User: How does a nanobody grip a helical surface where greasy valine and leucine side chains lie among charged lysines and glutamates? The target is the flagellar protein FliT from Clostridium.

Target sequence: MNELRESLVKFNKLTLKIINNIKEGNIDSIDSLMDDRQEIINLIESIDYSKEEFIEICTELKIIENNNELEKMIKNKKEELRNEIGELKVTRKANSGYNHRNSNGLIFSKKI

Starting nanobody: EVQLVESGGGLVQAGGSLRLSCVASGITFEFDAAAWYRQPPGNERDWVATIIDEYTFYADSVKGRFTVSRDNAKNTLYLQMNSLEPEDTATYYCWDADNDIWGQGTLVTVSS

Modelled complex:
């Protein structure tokens, strides 16, 4: 189904873009990119597809691997900032990004 | 307005090669996330290959034979098709994820 695959390509593009931004230290846009990812998750939830179709496309596009890497990087970045800098710098963390990461994990757990 | 035009199709004997091009027109364009699809005669449109930034993904039926690439300086997406087989006969379409648009297609016919 082109609609599902197309949405998953867009999701994967955003995942990879966030990963690259974190690697480069460019954190300013991460919250907006995570919001864009959530909008695509909401779209995918409205599409009629089978679990087998979803798993096949995710496998072809390495989506689970990329999403797991992103979740790991966000977790590690939060831990690094908390350990190195203390409370003052923790306030710069994007709370909405954290919430979207948890939502992303839920959708993939449910669909896989 | 952005338009995609595929070219490079034609008649080729089995075992041969073709390179398809998809040229984008418009004010500003980048093929950061794009794909090739194909529609065999009388069948549904099937996914062939996807490119997201430096990452490429292929349908199992074309792995090792087809290569997707792009040249953003020329606003062009490519599909290099080697070791062509009669079952590769189809109209090939490019799709741009950023603008969610399709080209009109280029016919590839592979004869035995």
């Amino acid at each position: 189904m082109n609609e599902l695959r197309e949405s998953l390509v867009k999701f994967n593009k955003l995942t990879l873009k966030i990963i690259n931004n974190i690697k480069e230290g460019n954190i300013d846009s991460i919250d907006s990119l995570m919001d864009d990812r959530q909008e695509i998750i909401n779209l995918i939830e409205s599409i009629d597809y089978s679990k087998e179709e979803f798993i096949e496309i995710c496998t072809e596009l390495k989506i689970i691997e990329n999403n797991n890497e992103l979740e790991k990087m966000i977790k590690n970045k939060k831990e690094e900032l908390r350990n190195e800098i203390g409370e003052l710098k923790v306030t710069r963390k994007a709370n909405s990004g954290y919430n979207h990461r948890n939502s992303n994990g839920l959708i993939f757990s449910k669909k896989i | 307005e952005v338009q995609l035009v595929e070219s490079g199709g034609g008649l080729v004997q089995a075992g041969g090669s073709l390179r398809l091009s998809c040229v984008a027109s418009g004010i500003t364009f980048e093929f950061d996330a794009a794909a090739w699809y194909r529609q065999p005669p009388g069948n549904e449109r099937d996914w062939v290959a996807t490119i997201i930034d430096e990452y490429t993904f292929y349908a199992d039926s074309v792995k090792g034979r087809f290569t997707v690439s792009r040249d953003n300086a020329k606003n062009t997406l490519y599909l290099q098709m080697n070791s062509l087989e009669p079952e590769d006969t189809a109209t090939y379409y490019c799709w741009d994820a950023d603008n969610d648009i399709w080209g009109q297609g280029t016919l590839v016919t592979v004869s035995s």

Model: It has to cover the nonpolar patches while accommodating the charges beside them. Every structure and outcome here is computed, not measured. Numbering runs sequentially along each chain, without an antibody scheme.

At the start, the binder's CDR2 covers target Val9, Leu16 and Leu61, while its CDR3 meets target Glu6, Lys10 and Lys13. Binder Ala33 also touches target Lys13, and framework Tyr37 and Trp47 lie against target Arg5.

User: If the Ile52Tyr/Phe57Leu mutant were built, would it beat the starting design?

Model: Probably not; it is predicted to fall far short. In CDR2, Ile52 nestles among target Val9, Asn12, Lys13 and Leu16, and Phe57 covers target Leu61 and Lys62. The mutant has no reliable placement. Tyrosine may be too bulky, or leucine too small, but their effects cannot be separated.

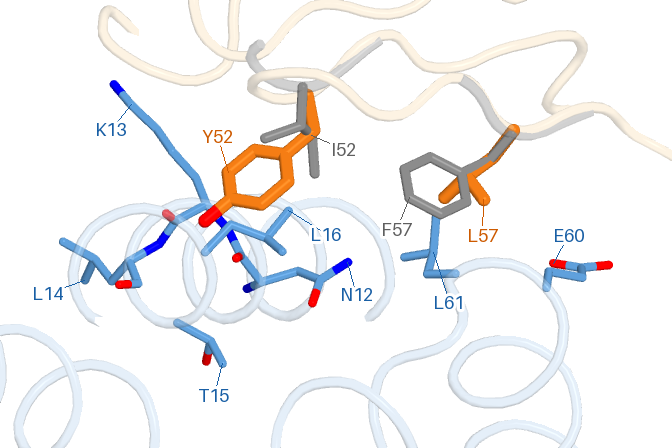
Ile52Tyr/Phe57Leu overlaid on the earlier pose near target Asn12, Leu16 and Leu61, with old side chains gray, new ones orange and target residues blue. In every panel, a dashed line is a polar contact in that particular model; only those that persist from model to model count as bonds in the text.

User: Which direction does affinity move with Asp98Glu?

Model: Upward, in the prediction, making this the running best. Oddly, CDR3's Asp98 has a salt bridge to target Lys13, whereas the longer glutamate holds no lasting contact. Binder Asp53 pairs with that lysine instead, and Ile52 loses target Leu16. The new pairing may help, but the contacts do not clearly explain the gain.

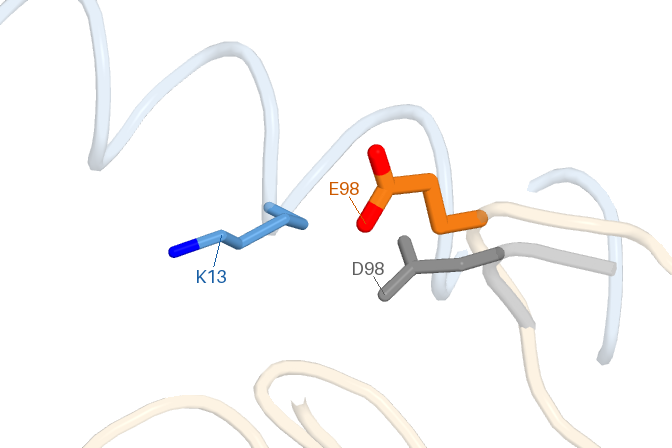
Asp98Glu beside target Lys13.

User: How does Glu54Asp/Phe57Tyr change binding?

Model: It erodes predicted binding, so the running best stays. Neither acid at CDR2 position 54 makes a persistent contact. Tyr57 keeps phenylalanine's contact with target Leu61 and adds target Glu60. Nothing there accounts for the decline, and neither mutation can be singled out.

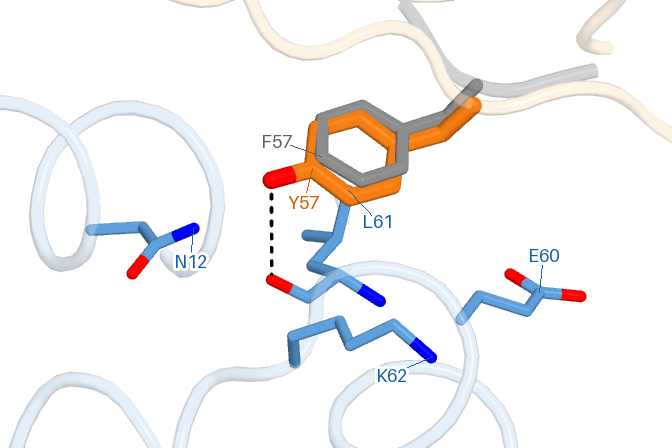
Phe57Tyr near target Glu60, Leu61 and Lys62.

User: Up, down or flat: binding after Asp32Met?

Model: Far down, as modelled. Asp32 in CDR1 only grazes target Lys13, yet methionine leaves the complex without a dependable arrangement. So light a contact explains little; the acid may complement the lysine's charge or support the loop's shape.

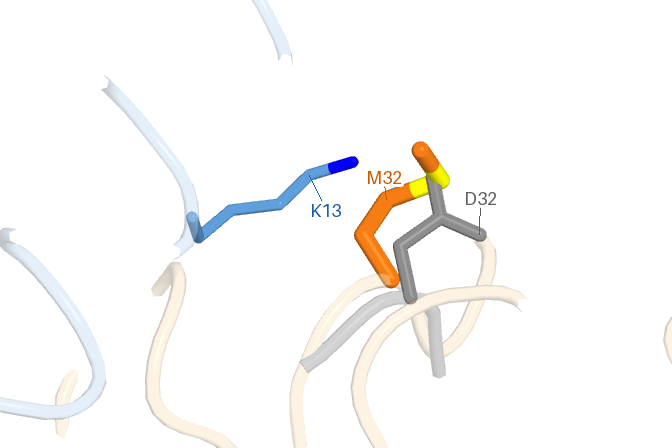
Asp32Met overlaid on the earlier pose beside target Lys13.

User: Would an Asp100Thr mutant outdo the running best?

Model: Probably not; it is expected to bind less well. Asp100 in CDR3 forms a salt bridge with target Lys10, despite lying near the like charge of target Glu6. Threonine offers that lysine only a hydrogen bond, and binder Trp102 loses target Glu6. The ion pair seems worth the nearby repulsion.

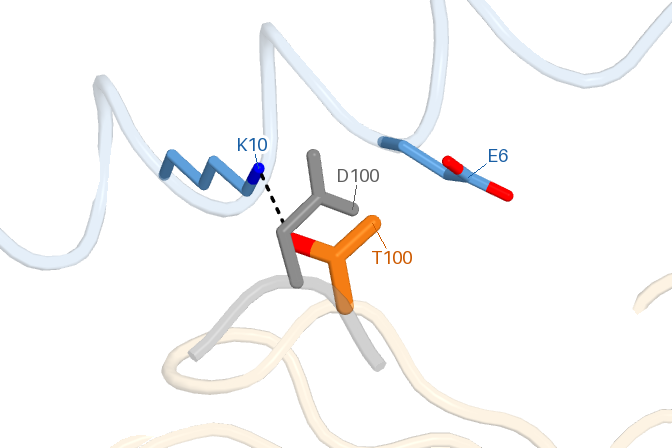
Asp100Thr near target Glu6 and Lys10.

User: Where does affinity go with Asp32Asn/Ala97Val?

Model: Steeply downward, by prediction. Asp32 brushes target Lys13, and CDR3's Ala97 brushes target Val9 and Lys10; the mutant finds no convincing pose. Asparagine removes a charge and valine adds branched bulk, and either could be responsible.

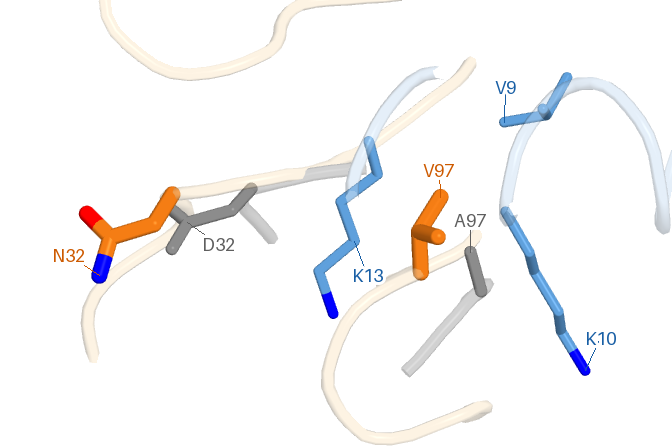
Asp32Asn/Ala97Val near target Val9, Lys10 and Lys13.

User: What does Thr50Val/Asp53Phe do to binding?

Model: It boosts predicted binding, and both CDR2 mutations enter the running best. Val50 keeps threonine's contact with target Val9 and adds target Leu61. Phe53 gives up aspartate's salt bridge to target Lys13 but lies along that lysine, Leu16 and Lys17. Binder Ile52 regains target Leu16, and Glu98 now pairs with target Lys13.

Lysine has a greasy stem and a charged tip, so a ring and an acid can share it. Better nonpolar coverage plausibly helps, though neither mutation earns the credit alone.

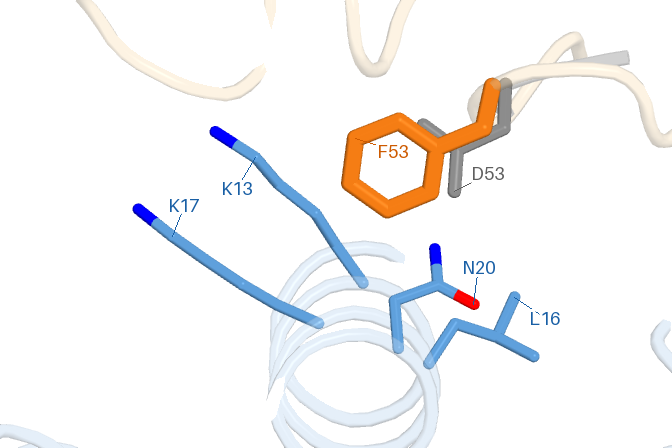
Asp53Phe near target Lys13, Leu16 and Lys17.

User: Is binding up, down or flat after Ala97Asp?

Model: Down, in the model. Where alanine only skims target Val9 and Lys10, aspartate makes salt bridges to target Lys10 and Lys13. However, binder Trp95 and Asp100 lose their packing and salt bridge, respectively, with target Lys10. The new acid seems to compete with existing partners.

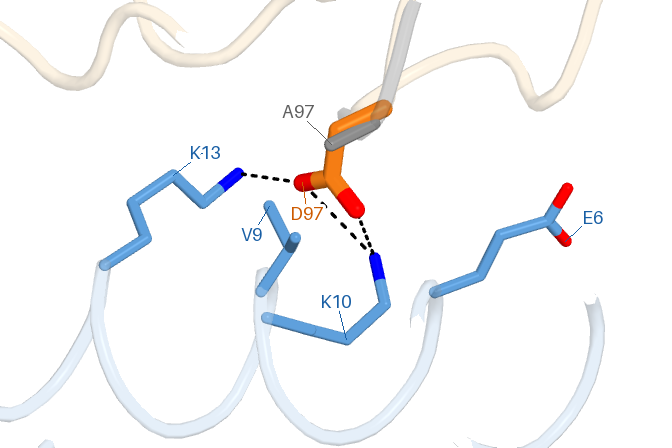
Ala97Asp near target Val9, Lys10 and Lys13.

User: Assuming Tyr55Asp/Phe57Val were built, would it beat the running best?

Model: Probably not; it is predicted to fall short. CDR2's Tyr55 rests on target Leu16, which aspartate hardly reaches. Val57 touches target Glu60 instead of Leu61 and Lys62, and binder Val50 also loses target Leu61. Removing both rings probably leaves the leucines poorly covered.

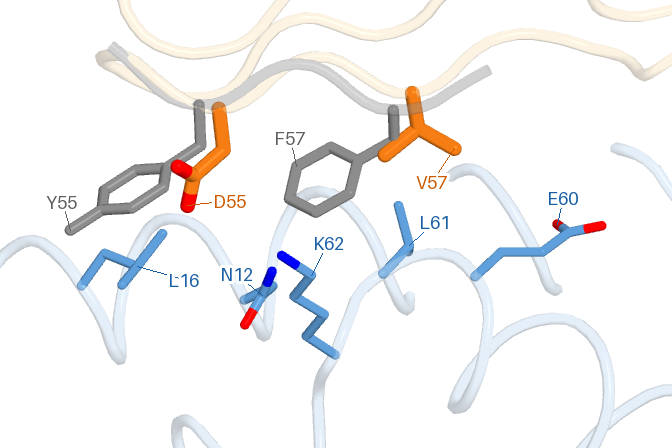
Tyr55Asp/Phe57Val near target Leu16, Glu60 and Leu61.

User: Which way does affinity move with Phe53Arg/Phe57His?

Model: The prediction moves sharply downward. Phe53 lies over target Lys13, Leu16 and Lys17, and Phe57 over target Leu61 and Lys62; the mutant has no trustworthy pose. Arginine may be repelled by the lysines, and histidine may be too polar for the leucine.

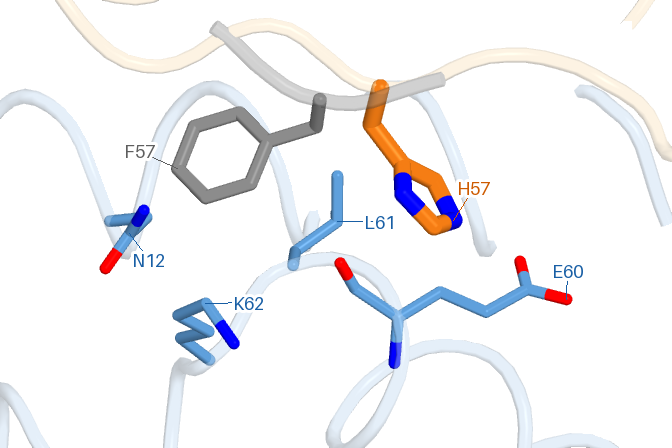
Phe57His near target Glu60, Leu61 and Lys62.

User: Briefly, how does Phe53Asp/Tyr55Asn affect binding?

Model: It weakens modelled binding. Asp53 recovers its salt bridge to target Lys13 but lacks the ring's reach to target Leu16 and Lys17, and binder Glu98 loses its own bridge. Asn55 scarcely meets target Leu16, which tyrosine covers. The pair apparently sacrifices nonpolar contact just to exchange one ion pair for another.

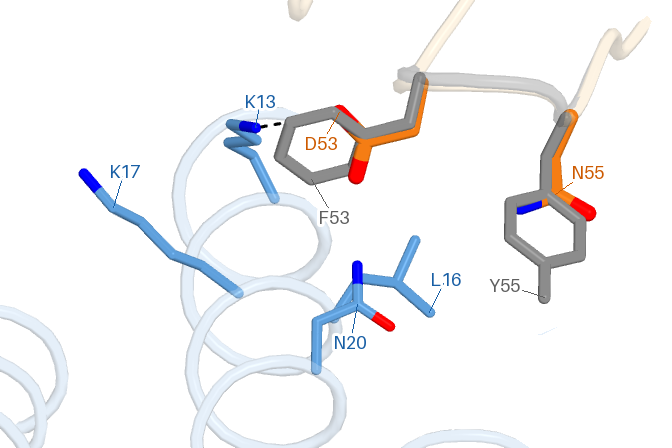
Phe53Asp/Tyr55Asn near target Lys13, Leu16 and Lys17.

User: Up, down or flat with Ala97Met/Glu98Tyr?

Model: Predicted binding is far down, and the pose becomes uncertain. Tyrosine cannot reproduce Glu98's salt bridge to target Lys13, while methionine adds bulk where alanine just reaches target Val9 and Lys10. Lost charge, crowding or both could be at work.

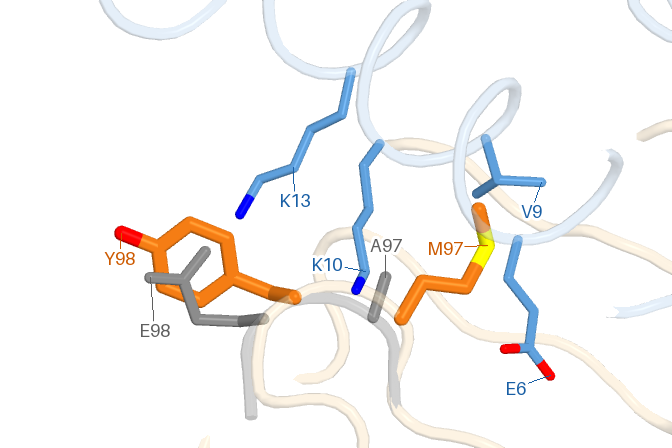
Ala97Met/Glu98Tyr overlaid on the earlier pose near target Val9, Lys10 and Lys13.

User: Would Phe57Val/Trp95Ala bind better than the running best?

Model: Probably not; it is computed to be far worse, with no settled placement. CDR3's Trp95 spans target Glu6, Val9 and Lys10, and Phe57 covers target Leu61 and Lys62. Small side chains likely leave gaps at both places. The earlier Val57 mutant keeps a pose, which hints that the tryptophan matters, although the accompanying mutations differ.

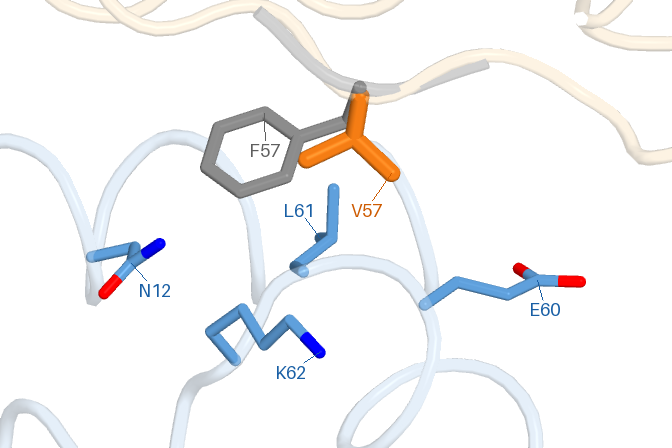
Phe57Val overlaid on the earlier pose near target Leu61 and Lys62.

User: In which direction does Phe29Ile/Phe57Tyr shift affinity?

Model: Upward, by prediction, and both mutations join the running best. Neither residue at CDR1 position 29 holds a steady contact, and Tyr57 covers target Leu61 and Lys62 as phenylalanine does. Elsewhere, binder Tyr37 gains contact with target Arg5 and a hydrogen bond to target Glu6, while binder Asp100 is no longer close to that glutamate.

A subtle repositioning may explain the gain. Phe57Tyr also appears in an earlier mutant that fares worse, so tyrosine alone cannot claim it.

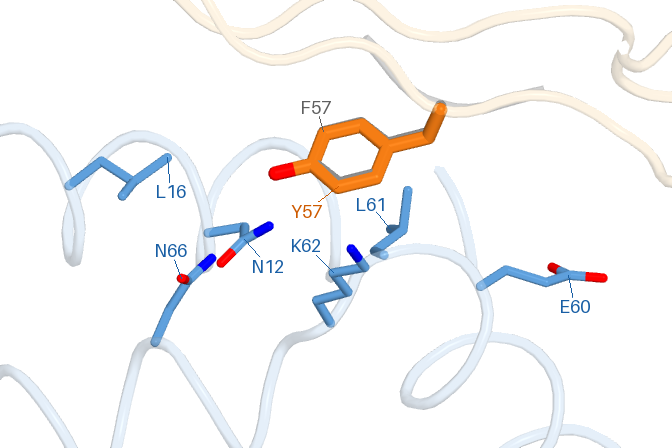
Phe57Tyr near target Leu61, Lys62 and Asn66.

User: How does Tyr57Ser alter binding?

Model: It severely erodes predicted binding. Serine loses target Leu61 and Lys62 and only grazes Glu60. Binder Tyr55 reaches target Leu61 and hydrogen-bonds to the Glu60 backbone, and Tyr37 trades packing against target Arg5 for Glu6. Meanwhile, binder Val50 loses target Leu61 and Ile52 loses target Leu16. This single mutation suggests that the ring at 57 also keeps its neighbours seated.

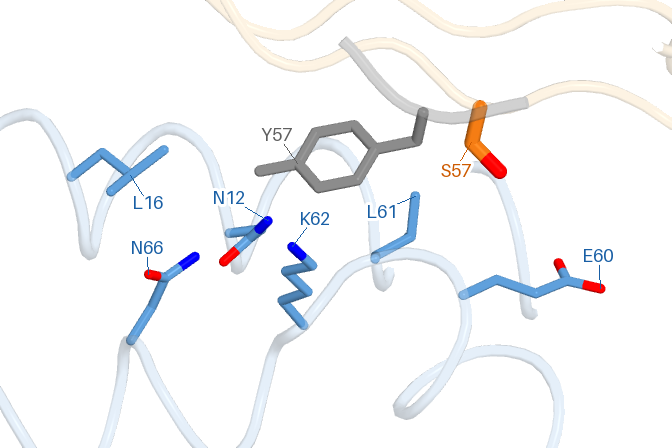
Tyr57Ser near target Glu60, Leu61 and Lys62.

User: After Ile52Ala/Ala97Lys, is binding up, down or flat?

Model: Far down, the model says, with no credible pose. Alanine would leave a hollow where Ile52 meets target Val9, Asn12, Lys13 and Leu16. Lysine at 97 would put a long, positive side chain beside target Lys10. Either could be enough.

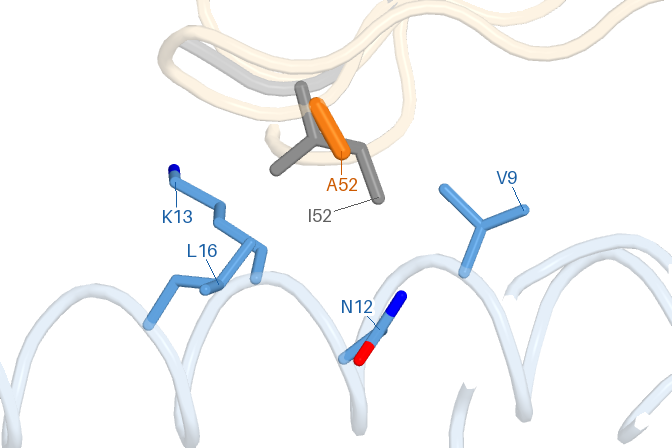
Ile52Ala overlaid on the earlier pose near target Val9, Asn12, Lys13 and Leu16.

User: If Ile52Pro/Phe53Gly were made, would it surpass the running best?

Model: Probably not; it is expected to fall far short. Both original side chains lie against target Lys13 and Leu16, and the mutant cannot be placed with confidence. Besides removing nonpolar surface, rigid proline beside flexible glycine could reshape CDR2.

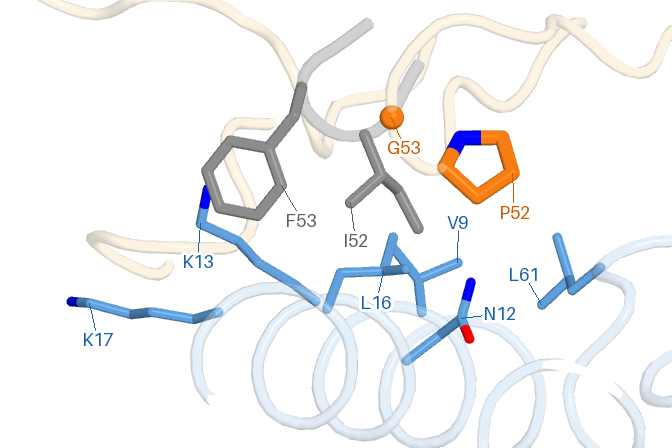
Ile52Pro/Phe53Gly near target Val9, Lys13, Leu16 and Lys17.

User: Which direction does affinity take with Tyr55Trp/Tyr57Ala?

Model: Far downward, as computed. Trp55 leaves tyrosine's place on target Leu16 for target Leu61 and Lys62, which Ala57 abandons for a faint touch on Glu60. Binder Trp102 reaches target Met1, but Tyr37 loses its hydrogen bond to target Glu6, and Asp100 again approaches that acid. A ring at 55 apparently cannot stand in for one at 57.

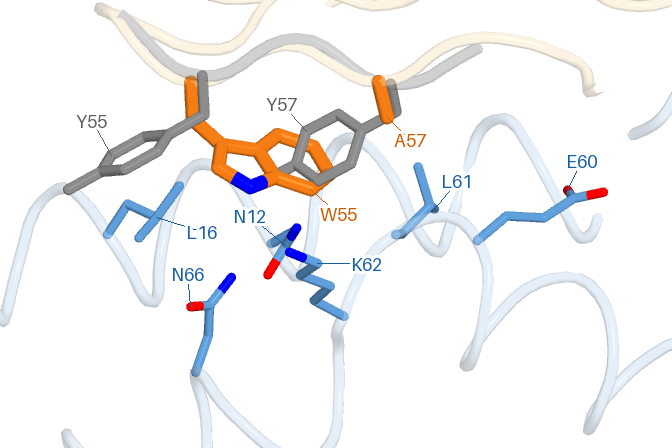
Tyr55Trp/Tyr57Ala near target Leu16, Glu60, Leu61 and Lys62.

User: What does Glu98Lys do to binding?

Model: It greatly weakens predicted binding, leaving no reliable pose. Glu98 forms a salt bridge with target Lys13, so the reversal probably replaces attraction with repulsion.

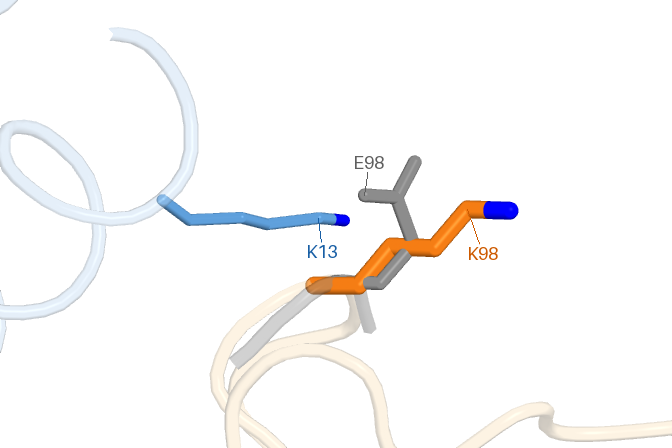
Glu98Lys overlaid on the earlier pose beside target Lys13.

User: Which design is best overall, and what does this target want?

Model: The best carries Phe29Ile/Thr50Val/Asp53Phe/Phe57Tyr/Asp98Glu. It is predicted to bind far better than the start, with a confidently modelled interface.

Final nanobody: EVQLVESGGGLVQAGGSLRLSCVASGITIEFDAAAWYRQPPGNERDWVAVIIFEYTYYADSVKGRFTVSRDNAKNTLYLQMNSLEPEDTATYYCWDAENDIWGQGTLVTVSS

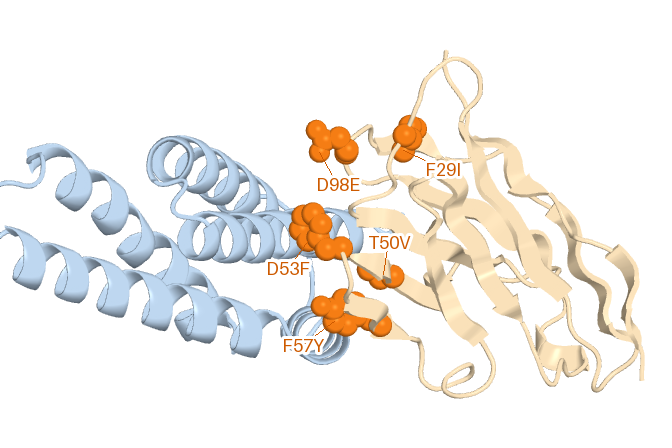
The whole final complex, with the target pale blue, the binder pale orange and side chains that differ from the start as orange spheres.

The predictions favor a nonpolar CDR2: aliphatic Val50 and Ile52 against target Val9, aromatic Phe53 and Tyr55 over target Leu16, and a phenylalanine or tyrosine at 57 over target Leu61 and Lys62. Binder Trp95 supplies a broad face against target Glu6, Val9 and Lys10, while framework Tyr37, Trp47 and Trp102 cover target Arg5 and Glu6. Most of these preferences rest on paired mutations or contacts alone; the ring at 57 has the most direct support.

Around that core, the predictions favor acids: binder Glu98 for target Lys13, Asp100 for target Lys10, and Asp32 retained, with a small alanine at 97. They argue against shrinking the aromatic side chains, bringing positive charge near the target's lysines, and adding an acid that takes a lysine from its existing partners.